# An antibody Fv against a YciI family protein

The starting design is an antibody Fv set against a YciI family protein, or possibly one domain of it, from an unclassified Luteococcus. All structures and binding effects described here are computed, and none has been measured.

Target sequence: MSKTYLLQYTYGDGDRMVVLEEHKAYMRELVERRVNVVAGAYGPDETPGAVFVLRAGSPDEVAALSDADPFHSGGFVAERWITEFIPMSGELVEQVKG

Starting design: VH: QVQLVQSGAEVKKPGASVKVSCKASGYDFTKSLVHWVRQAPGQGLEWMGRILLYNGNTKYAPRLQDRVTMTRDTSTSTVYMELSSLRSEDTAVYYCASYRYNSLYWGQGTTVTVSS VL: DVVMTQSPLSLPVTLGQPASISCKSSQSLLNSDGRTSLNWFQQRPGQSPRRLIYQVSKRSPGVPDRFSGSGSGTDFTLKISRVEAEDVGVYYCLQYHGYAQLFGQGTRLEIK

Computed backbone of the complex, before any changes:
Amino acid sequence: MSKTYLLQYTYGDGDRMVVLEEHKAYMRELVERRVNVVAGAYGPDETPGAVFVLRAGSPDEVAALSDADPFHSGGFVAERWITEFIPMSGELVEQVKG
Amino acid sequence: QVQLVQSGAEVKKPGASVKVSCKASGYDFTKSLVHWVRQAPGQGLEWMGRILLYNGNTKYAPRLQDRVTMTRDTSTSTVYMELSSLRSEDTAVYYCASYRYNSLYWGQGTTVTVSS
Amino acid sequence: DVVMTQSPLSLPVTLGQPASISCKSSQSLLNSDGRTSLNWFQQRPGQSPRRLIYQVSKRSPGVPDRFSGSGSGTDFTLKISRVEAEDVGVYYCLQYHGYAQLFGQGTRLEIK
């Protein structure tokens, strides 16, 4: 049964933009598979990082998806967190549910 | 400790090829990306391309893309850069470099001399 | 292609005095996330390059606070508030906006 997860990154000071095209292609693939619900980067005044709202069956599946992300596999992610997310309210609750 | 150790100096004739190696140690080889950068004598730095070690995907500088090939061997933790159809203008020090989290690591450089 | 132009190309400076190096790009380096992809590198004589500044103004670990970076869009500056003897070398700006990386021509800093 599919659930919804938050995958969160903080980035190190490496040049992750050198794999940006590959990362974007990977994220588009995940949209087509109905895995990537919404993803975004933290604003420029924040600690560099991102949040990905993903549909997956387990935390281990999310870790595998993250391992294959060029931003992670290229060594640019300093820390990551995987947290089950239960959508409760908002304009888009039904679209975010697993 | 992260180290990038490159192969030794090479002397080549015009029209030949050279293959420079960069052996990585002290980290998970497949969780990194390696750049190649060269510097001709008295000149600035020129980015040649990079390889993502997880899957071997490459991007090359457009000026060099017809002549450069980058590969990796995960069993030996080694990255290779091969430059073909060498010209005298390719005489340079060739560096590999990799980011690991918050640090940039460089190899010691490999001098390639192209002369008749 | 994006063109990176540094000035000056040669910068003789008296010890203890400030130094300023300009880098201009032919295109904006602003990414869609609101961050700007510009680094500064230092190459001391006979050594491999090292990164001093990333994302315009952030100092790499171990870089003294006399080094600072600034700028936005297409115009960027590296400043050294008080030049010391170990600062001799060549300074490069590097853009990494998109897939290709391009260095500036370099600025050679020398002590007069």
């Amino acid at each position: 049964m599919s659930k919804t997860y938050l995958l969160q990154y903080t980035y190190g000071d490496g040049d992750r933009m050198v794999v940006l095209e590959e990362h974007k292609a990977y994220m588009r693939e995940l949209v087509e598979r109905r895995v990537n619900v919404v993803a975004g980067a933290y604003g420029p005044d924040e600690t560099p990082g991102a949040v990905f709202v993903l549909r997956a069956g387990s935390p281990d599946e999310v870790a595998a998806l993250s391992d294959a992300d060029p931003f992670h596999s290229g060594g640019f992610v300093a820390e990551r967190w995987i947290t089950e997310f239960i959508p409760m309210s908002g304009e888009l609750v039904e679209q975010v549910k697993g | 400790q992260v180290q990038l150790v490159q192969s030794g100096a090479e002397v080549k004739k015009p029209g030949a090829s050279v293959k420079v190696s960069c052996k990585a140690s002290g980290y998970d080889f497949t969780k990194s990306l390696v750049h190649w950068v060269r510097q001709a004598p008295g000149q600035g730095l020129e980015w040649m391309g990079r390889i993502l070690l997880y899957n071997g995907n490459t991007k090359y500088a457009p000026r060099l893309q017809d002549r450069v090939t980058m590969t990796r061997d995960t069993s030996t933790s080694t990255v290779y850069m091969e430059l073909s159809s060498l010209r005298s203008e390719d005489t340079a020090v060739y560096y590999c470099a990799s980011y690991r989290y918050n640090s940039l690591y460089w190899g010691q450089g490999t001098t390639v001399t192209v002369s008749s | 292609d994006v063109v990176m132009t540094q000035s000056p190309l040669s910068l003789p400076v008296t010890l203890g005095q400030p130094a300023s190096i300009s880098c201009k790009s032919s295109q904006s380096l602003l990414n869609s996330d609101g961050r700007t992809s510009l680094n500064w590198f230092q190459q001391r004589p006979g050594q491999s390059p090292r990164r001093l500044i990333y994302q315009v103004s952030k100092r790499s670990p171990g870089v003294p606070d006399r080094f600072s970076g600034s700028g936005s869009g297409t115009d960027f500056t590296l400043k050294i508030s008080r030049v010391e003897a170990e600062d001799v070398g060549v300074y490069y700006c590097l853009q990494y906006h998109g897939y290709a990386q391009l260095f500036g021509q370099g600025t050679r800093l020398e002590i007069k």

Binder residues are marked HC (heavy chain) or LC (light chain), and unmarked residues belong to the target. Numbering runs sequentially along each chain and follows no antibody scheme.

The Fv straddles a target loop bearing Asp13 and Asp15 and the helix that follows it. LC Arg51 and HC Asn102 hold Asp13, while along the helix LC Asp33 pairs with Arg16, HC Leu33 and HC His35 cover Val18, and HC Arg50 pairs with Glu22. On one flank, the heavy chain lies against the stretch from Ala68 to Phe76. On the other, LC Arg35 hydrogen-bonds to the backbone of the loop around Pro44.

Each variant is compared with the reference, the best design up to that point.

## The Asp13 loop and the Val18 helix

The first variant changes HC tyrosine 99 to histidine, HC tyrosine 101 to glutamate and LC aspartate 33 to glutamate, and the modelled interface improves. HC His99 still meets Gly14 and Phe76 but trades Asp15 for Asp13, and HC Glu101 keeps the backbone bond to Gly75. The longer LC Glu33 retains the Arg16 salt bridge and also reaches Ala41. LC Ser37 gains a bond to Asp15, while LC Gln101 leaves Val18. The credit cannot be divided, and all three mutations enter the reference.

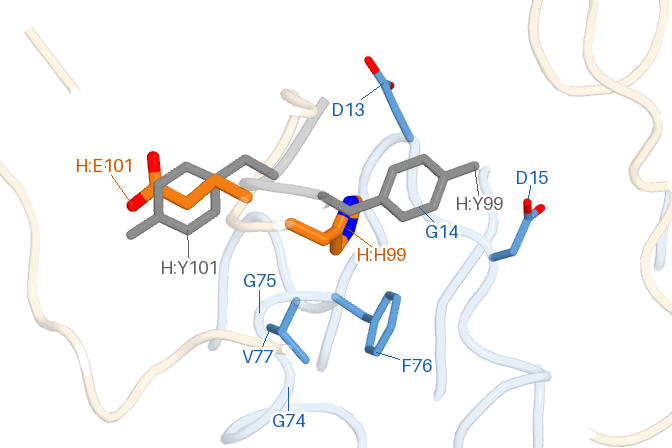
HC tyrosine 99 to histidine and HC tyrosine 101 to glutamate near Asp13, Gly75 and Phe76, with old side chains gray, new ones orange and target residues blue. Throughout, dashed lines are the polar contacts of just the one model drawn; the description keeps to bonds found in a majority of the models.

Changing HC asparagine 57 to serine and LC proline 61 to alanine leaves predicted binding about the same. The serine turns a glancing contact with Glu22 into a hydrogen bond, with no evident benefit, and LC position 61 has no lasting target contact either way. Neither is kept.

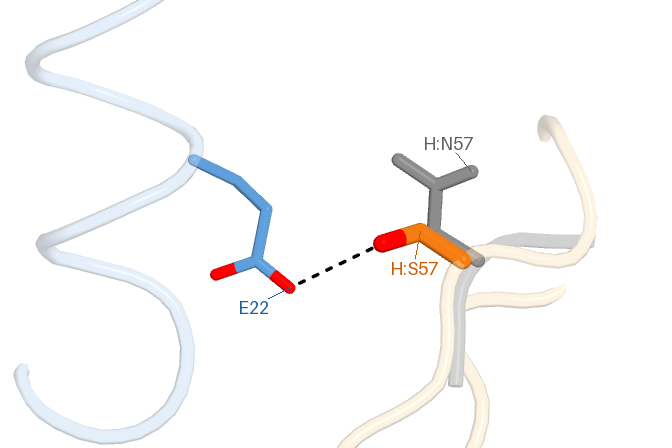
HC asparagine 57 to serine beside Glu22.

Together, HC leucine 33 to isoleucine, LC glycine 34 to serine and LC tyrosine 96 to glutamate are predicted to destabilize the complex severely. No reliable pose emerges, so only the old contacts guide us. HC Leu33 lies against Gly74 and Phe76, LC Gly34 grazes Pro44, and LC Tyr96 covers Asp15 and Val18. A carboxylate between an aspartate and a hydrophobic residue is one plausible cost.

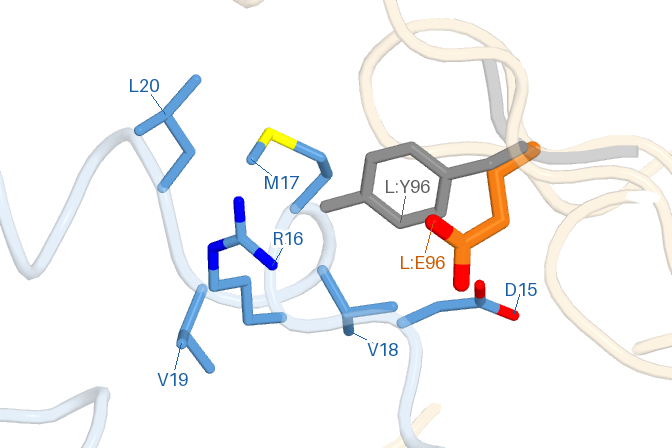
LC tyrosine 96 to glutamate near Asp15 and Val18, with the variant laid onto the earlier design's pose.

With HC histidine 35 to tryptophan, LC serine 37 to lysine and LC tyrosine 54 to aspartate, the modelled interface deteriorates sharply, and the Fv cannot be placed with confidence. Tryptophan may crowd Val18, lysine may fit poorly where serine bonds to Asp15, and aspartate would bring a like charge to Asp13.

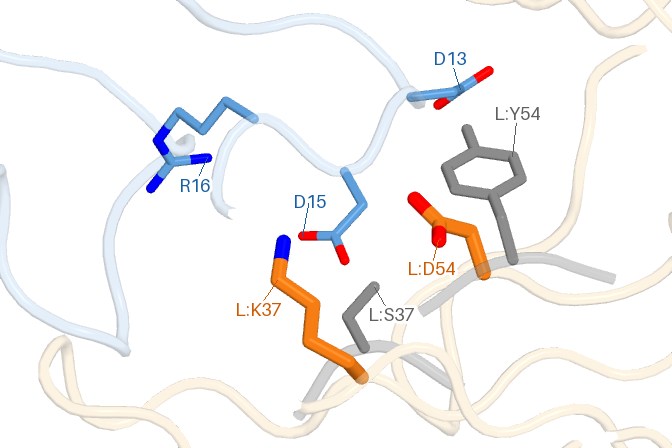
LC serine 37 to lysine and LC tyrosine 54 to aspartate near Asp13, Asp15 and Arg16.

## The light chain between Asp13 and Pro44

Mutating LC arginine 35 to aspartate and LC tyrosine 54 to leucine is predicted to diminish binding. Although the arginine sits near the like charge of Arg16, it bonds to the backbone of Tyr42, Gly43, Pro44 and Glu46. Aspartate has neither the reach nor the hydrogen-bond donors for this and only brushes Met17. LC Leu54 meets Asp15 instead of Asp13, and the salt bridge from LC Glu33 to Arg16 is lost.

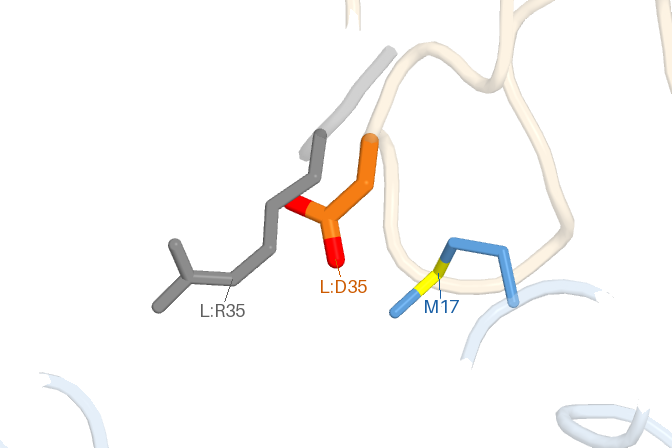
LC arginine 35 to aspartate near Met17, with the old binder laid onto the new pose.

The next variant combines LC asparagine 31 to leucine, LC glycine 34 to tyrosine and LC tyrosine 54 to histidine, and the modelled interface deteriorates. LC Leu31 remains marginal at Met17, LC Tyr34 settles against Pro44, and LC His54 bonds to Asp13. However, LC Arg51 loses its packing and backbone bond at Asp13, and HC Leu33 leaves Phe76. The new contacts seem not to repay those losses.

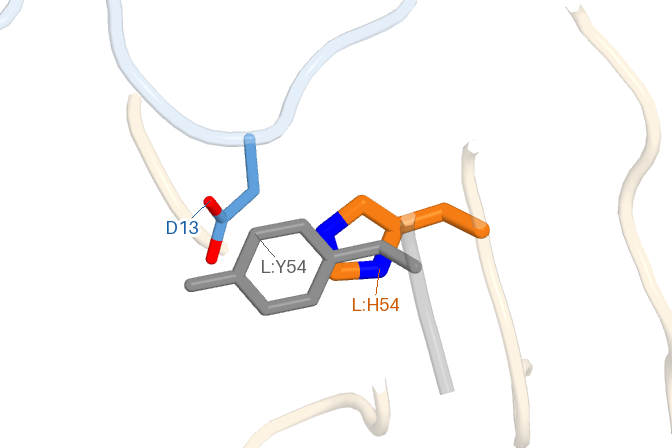
LC tyrosine 54 to histidine beside Asp13.

## The heavy-chain loops and the edge of the site

A variant carrying HC arginine 50 to asparagine, HC histidine 99 to arginine and HC asparagine 102 to isoleucine is predicted to diminish binding greatly. It yields no trustworthy pose. Asparagine cannot replace the salt bridge to Glu22, isoleucine has no side-chain donor for the Asp13 backbone, and arginine may fit badly between Asp13 and Phe76. Any of these could be responsible.

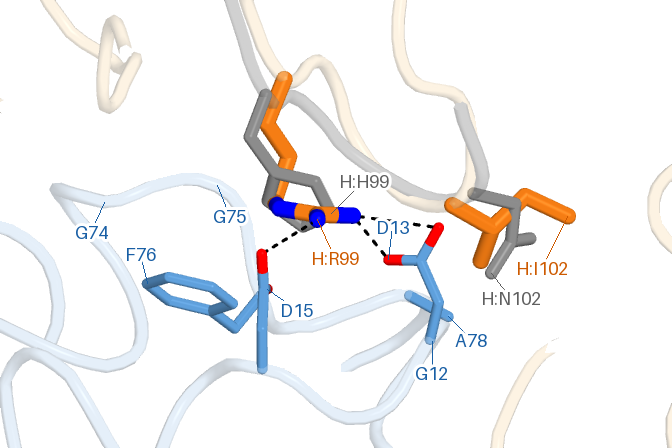
HC histidine 99 to arginine and HC asparagine 102 to isoleucine near Asp13 and Phe76.

LC proline 61 to alanine, paired with LC glutamine 101 to alanine, makes no appreciable difference to the modelled interface. Neither position holds a steady contact before or after, which probably explains the tolerance. The reference stands.

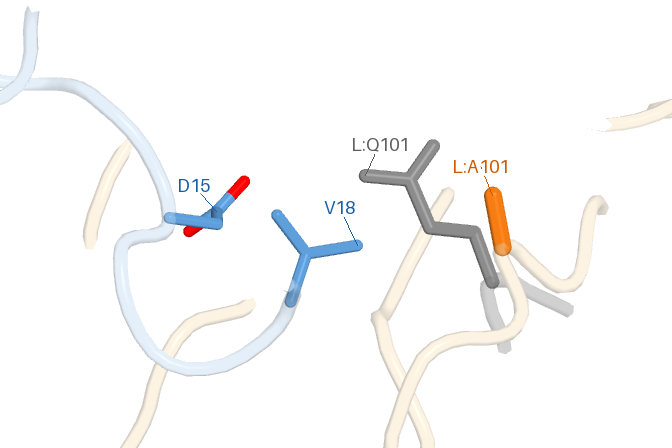
LC glutamine 101 to alanine near Asp15 and Val18.

Replacing HC tyrosine 54 with serine and HC glutamate 101 with glycine is predicted to destabilize the complex heavily, and the pose becomes uncertain. Serine is too small to span Asp67, Ala68 and Ser73 as the ring does. Glycine could still make the backbone bond to Gly75, but may loosen the loop that presents it.

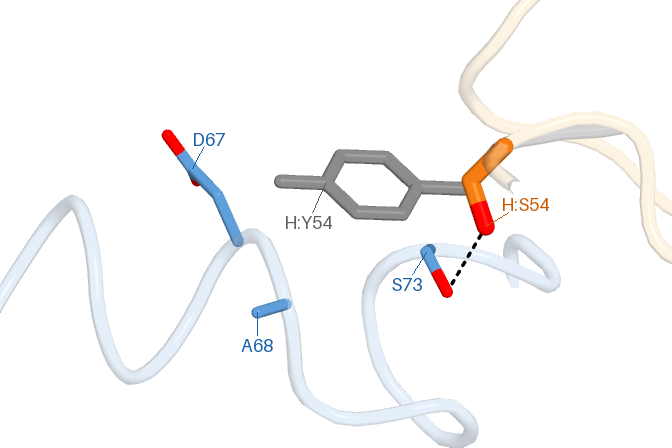
HC tyrosine 54 to serine beside Asp67, Ala68 and Ser73.

The modelled interface also deteriorates badly with HC leucine 52 to phenylalanine and LC tyrosine 99 to leucine. Here too the docking is unreliable. HC Leu52 rests on Pro70, where a larger ring may not fit. LC Tyr99 only skims Met17 and Val18, so its contacts explain little, though its mutation cannot be excluded as the cause.

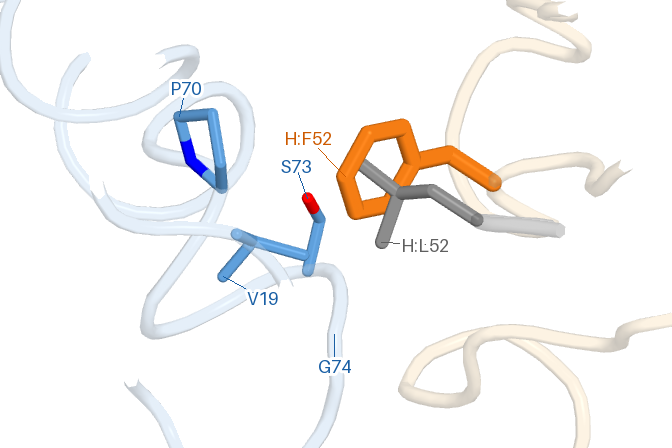
HC leucine 52 to phenylalanine near Val19, Pro70 and Ser73.

## The charged residues along the helix

Changing HC tyrosine 54 to phenylalanine and LC glutamate 33 to tyrosine is predicted to diminish binding. The phenylalanine preserves the contacts with Asp67, Ala68 and Ser73. LC Tyr33 lies against Met17, Leu20 and Ala41 but forfeits the Arg16 salt bridge, which makes the missing charge the likelier cause.

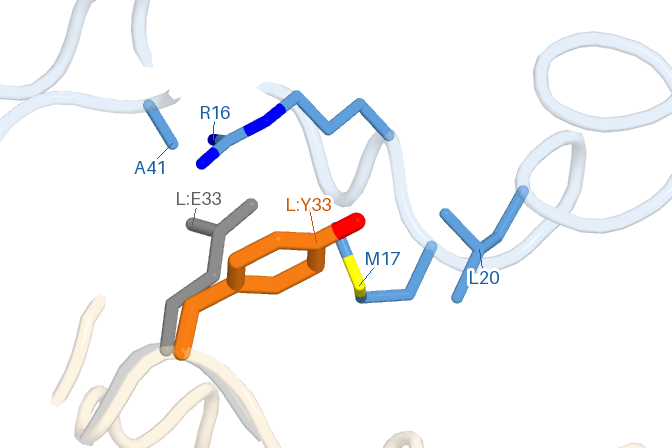
LC glutamate 33 to tyrosine among Arg16, Met17, Leu20 and Ala41.

HC asparagine 102 to proline with LC arginine 35 to tyrosine is predicted to destabilize the complex. Proline loses the bond to the Asp13 backbone, and tyrosine abandons the Pro44 loop for Arg16 and Met17. The Fv shifts, gaining a salt bridge from LC Glu33 to Lys24 but losing heavy-chain packing at Val18 and Phe76. The original side chains probably help fix its orientation.

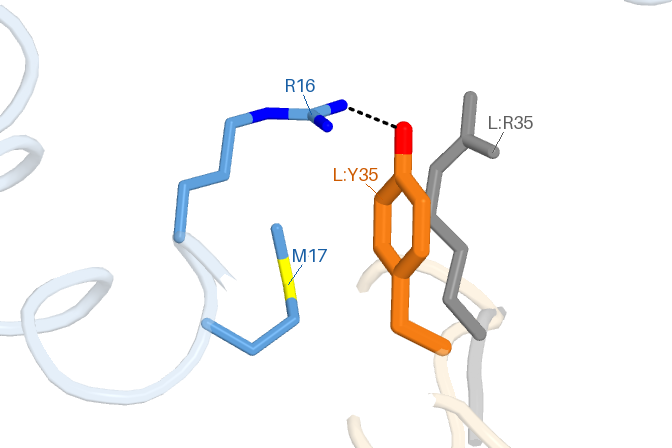
LC arginine 35 to tyrosine near Arg16 and Met17, with the old binder laid onto the new pose.

When HC arginine 50 becomes serine and HC leucine 52 becomes proline, the modelled interface deteriorates. Serine reaches neither Glu22 nor the Val18 backbone, and proline gives up Pro70. HC Tyr54 takes over contacts with Glu22 and Pro70 but leaves Asp67, and HC Ser32 loses its backbone bond to Ser73. The compensation appears incomplete.

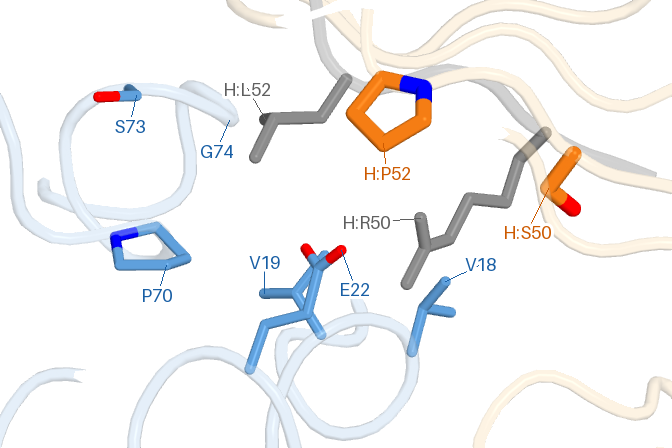
HC arginine 50 to serine and HC leucine 52 to proline near Val18, Glu22 and Pro70.

Predicted binding holds level with LC tyrosine 99 to aspartate and LC glutamine 101 to alanine. The aspartate touches Glu21 without a hydrogen bond, the alanine stays clear of the target, and HC Asn57 gains a bond to Glu22. These changes bring no clear advantage and are not kept.

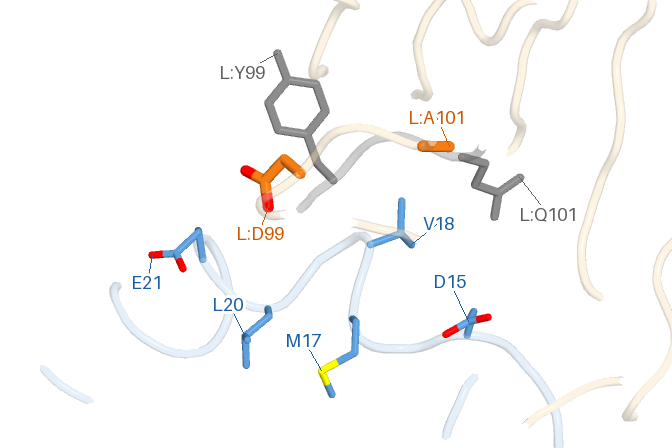
LC tyrosine 99 to aspartate and LC glutamine 101 to alanine near Val18 and Glu21.

## Around Asp13, Glu21 and Glu22

Combining HC leucine 33 to arginine, HC lysine 59 to glycine and LC serine 37 to glutamate leaves the modelled interface about as good as before. The pose nevertheless shifts. HC Arg33 forms a salt bridge with Asp13 while still meeting Phe76, LC Glu37 bonds to the Gly14 backbone instead of Asp15, and HC Gly59 drops a faint contact with Glu22. HC Lys31 finds Asp67, but contacts with Val18 and Ser73 are lost. Gains and losses seem to cancel, and the reference is unchanged.

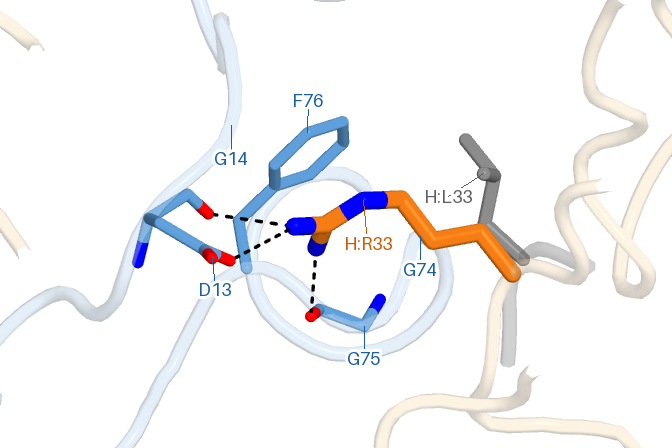
HC leucine 33 to arginine near Asp13, Gly75 and Phe76, with the old binder laid onto the new pose.

HC asparagine 57 to serine returns alongside HC serine 103 to glycine, and the pair is predicted to boost binding. HC Ser57 again bonds to Glu22. HC Gly103 makes a backbone bond to Asp13 where the serine had no steady contact, and HC Glu101 adds a backbone bond to Asp13 and reaches Ala78, though HC His99 leaves Gly14. Since the earlier HC Ser57 variant was neutral, the glycine may be what lets this loop settle closer. Both mutations join the reference.

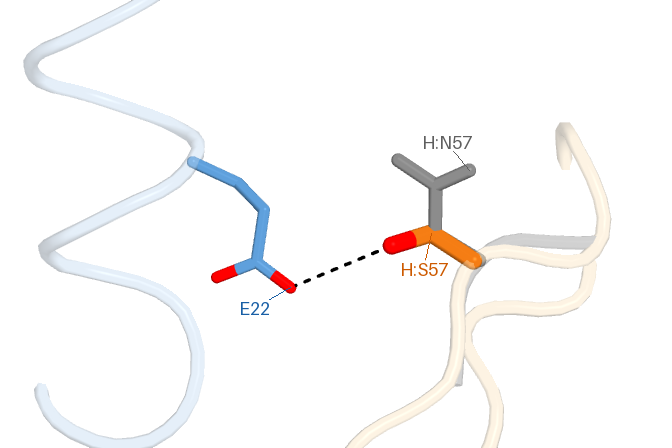
HC asparagine 57 to serine next to Glu22.

LC proline 61 to alanine with LC tyrosine 99 to glutamate is predicted to stabilize the complex. The alanine remains out of contact and was in two neutral variants, which points to the glutamate. Where tyrosine only brushed the helix, LC Glu99 lies along Val18, Val19 and Glu21 and bonds to the Glu21 backbone. Its extra length may explain why aspartate did not do the same. LC Tyr96 trades Asp15 for Met17, and LC Gln101 regains Val18. Both mutations are carried forward.

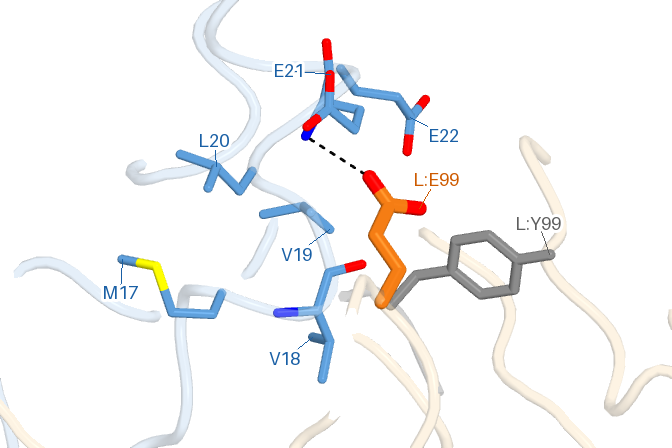
LC tyrosine 99 to glutamate beside Val18, Val19 and Glu21.

With HC arginine 50 to tyrosine, LC arginine 35 to lysine and LC glutamate 99 to leucine, the modelled interface deteriorates steeply. HC Tyr50 still meets Val18 and Glu22, but without the salt bridge or backbone bond. LC Lys35 and LC Leu99 make no lasting contact, and the shifted Fv loses the hold of HC Leu52 on Pro70. Positive charge alone seems insufficient at LC position 35, where arginine's broad guanidinium can serve several carbonyls.

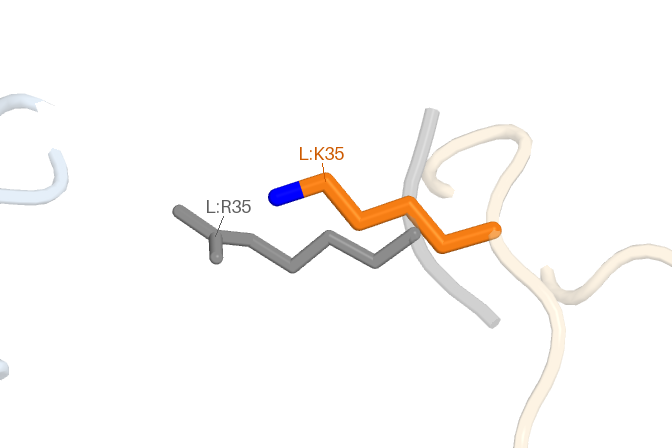
LC arginine 35 to lysine, with the old binder laid onto the new pose and no target residue close enough to draw.

## The interface as a whole

The best design carries His99, Glu101, Ser57 and Gly103 in the HC, and Glu33, Ala61 and Glu99 in the LC. It is predicted to bind far better than the starting design, with a confidently modelled interface.

Final design: VH: QVQLVQSGAEVKKPGASVKVSCKASGYDFTKSLVHWVRQAPGQGLEWMGRILLYNGSTKYAPRLQDRVTMTRDTSTSTVYMELSSLRSEDTAVYYCASHRENGLYWGQGTTVTVSS VL: DVVMTQSPLSLPVTLGQPASISCKSSQSLLNSEGRTSLNWFQQRPGQSPRRLIYQVSKRSAGVPDRFSGSGSGTDFTLKISRVEAEDVGVYYCLQYHGEAQLFGQGTRLEIK

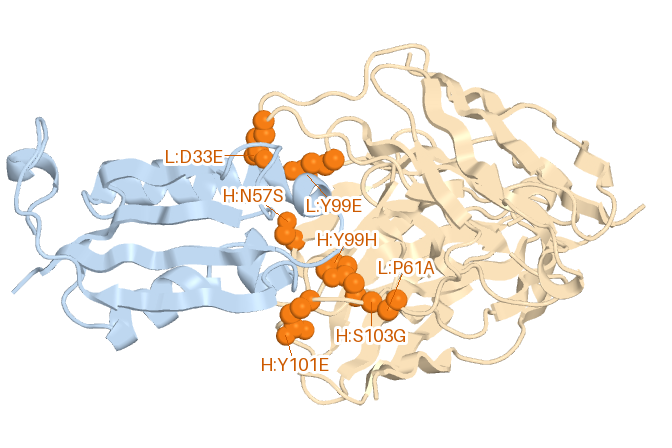
The final complex, with the target pale blue, the binder pale orange and side chains that differ from the start as orange spheres.

The predictions favor a binder that grips the target's exposed backbone and pairs with its charges, although the mutations came in groups and single assignments remain inferences. Asp13 is best surrounded by LC Arg51, LC Tyr54, HC Asn102 and a close-fitting loop with glycine at HC 103. The helix suits an acid at LC 33 for Arg16, arginine at HC 50 for Glu22, and glutamate at LC 99 for the Glu21 backbone, with HC His35 and LC Tyr96 covering Val18. The flanks favor arginine at LC 35 for the Pro44 loop, leucine at HC 52 for Pro70, and an aromatic ring at HC 54 across Asp67, Ala68 and Ser73.

The changes to avoid are replacing HC Arg50 or LC Arg35, enlarging the side chains at HC 35 or HC 52, putting an acid at LC 54 or LC 96, and trading the Arg16 salt bridge for packing alone.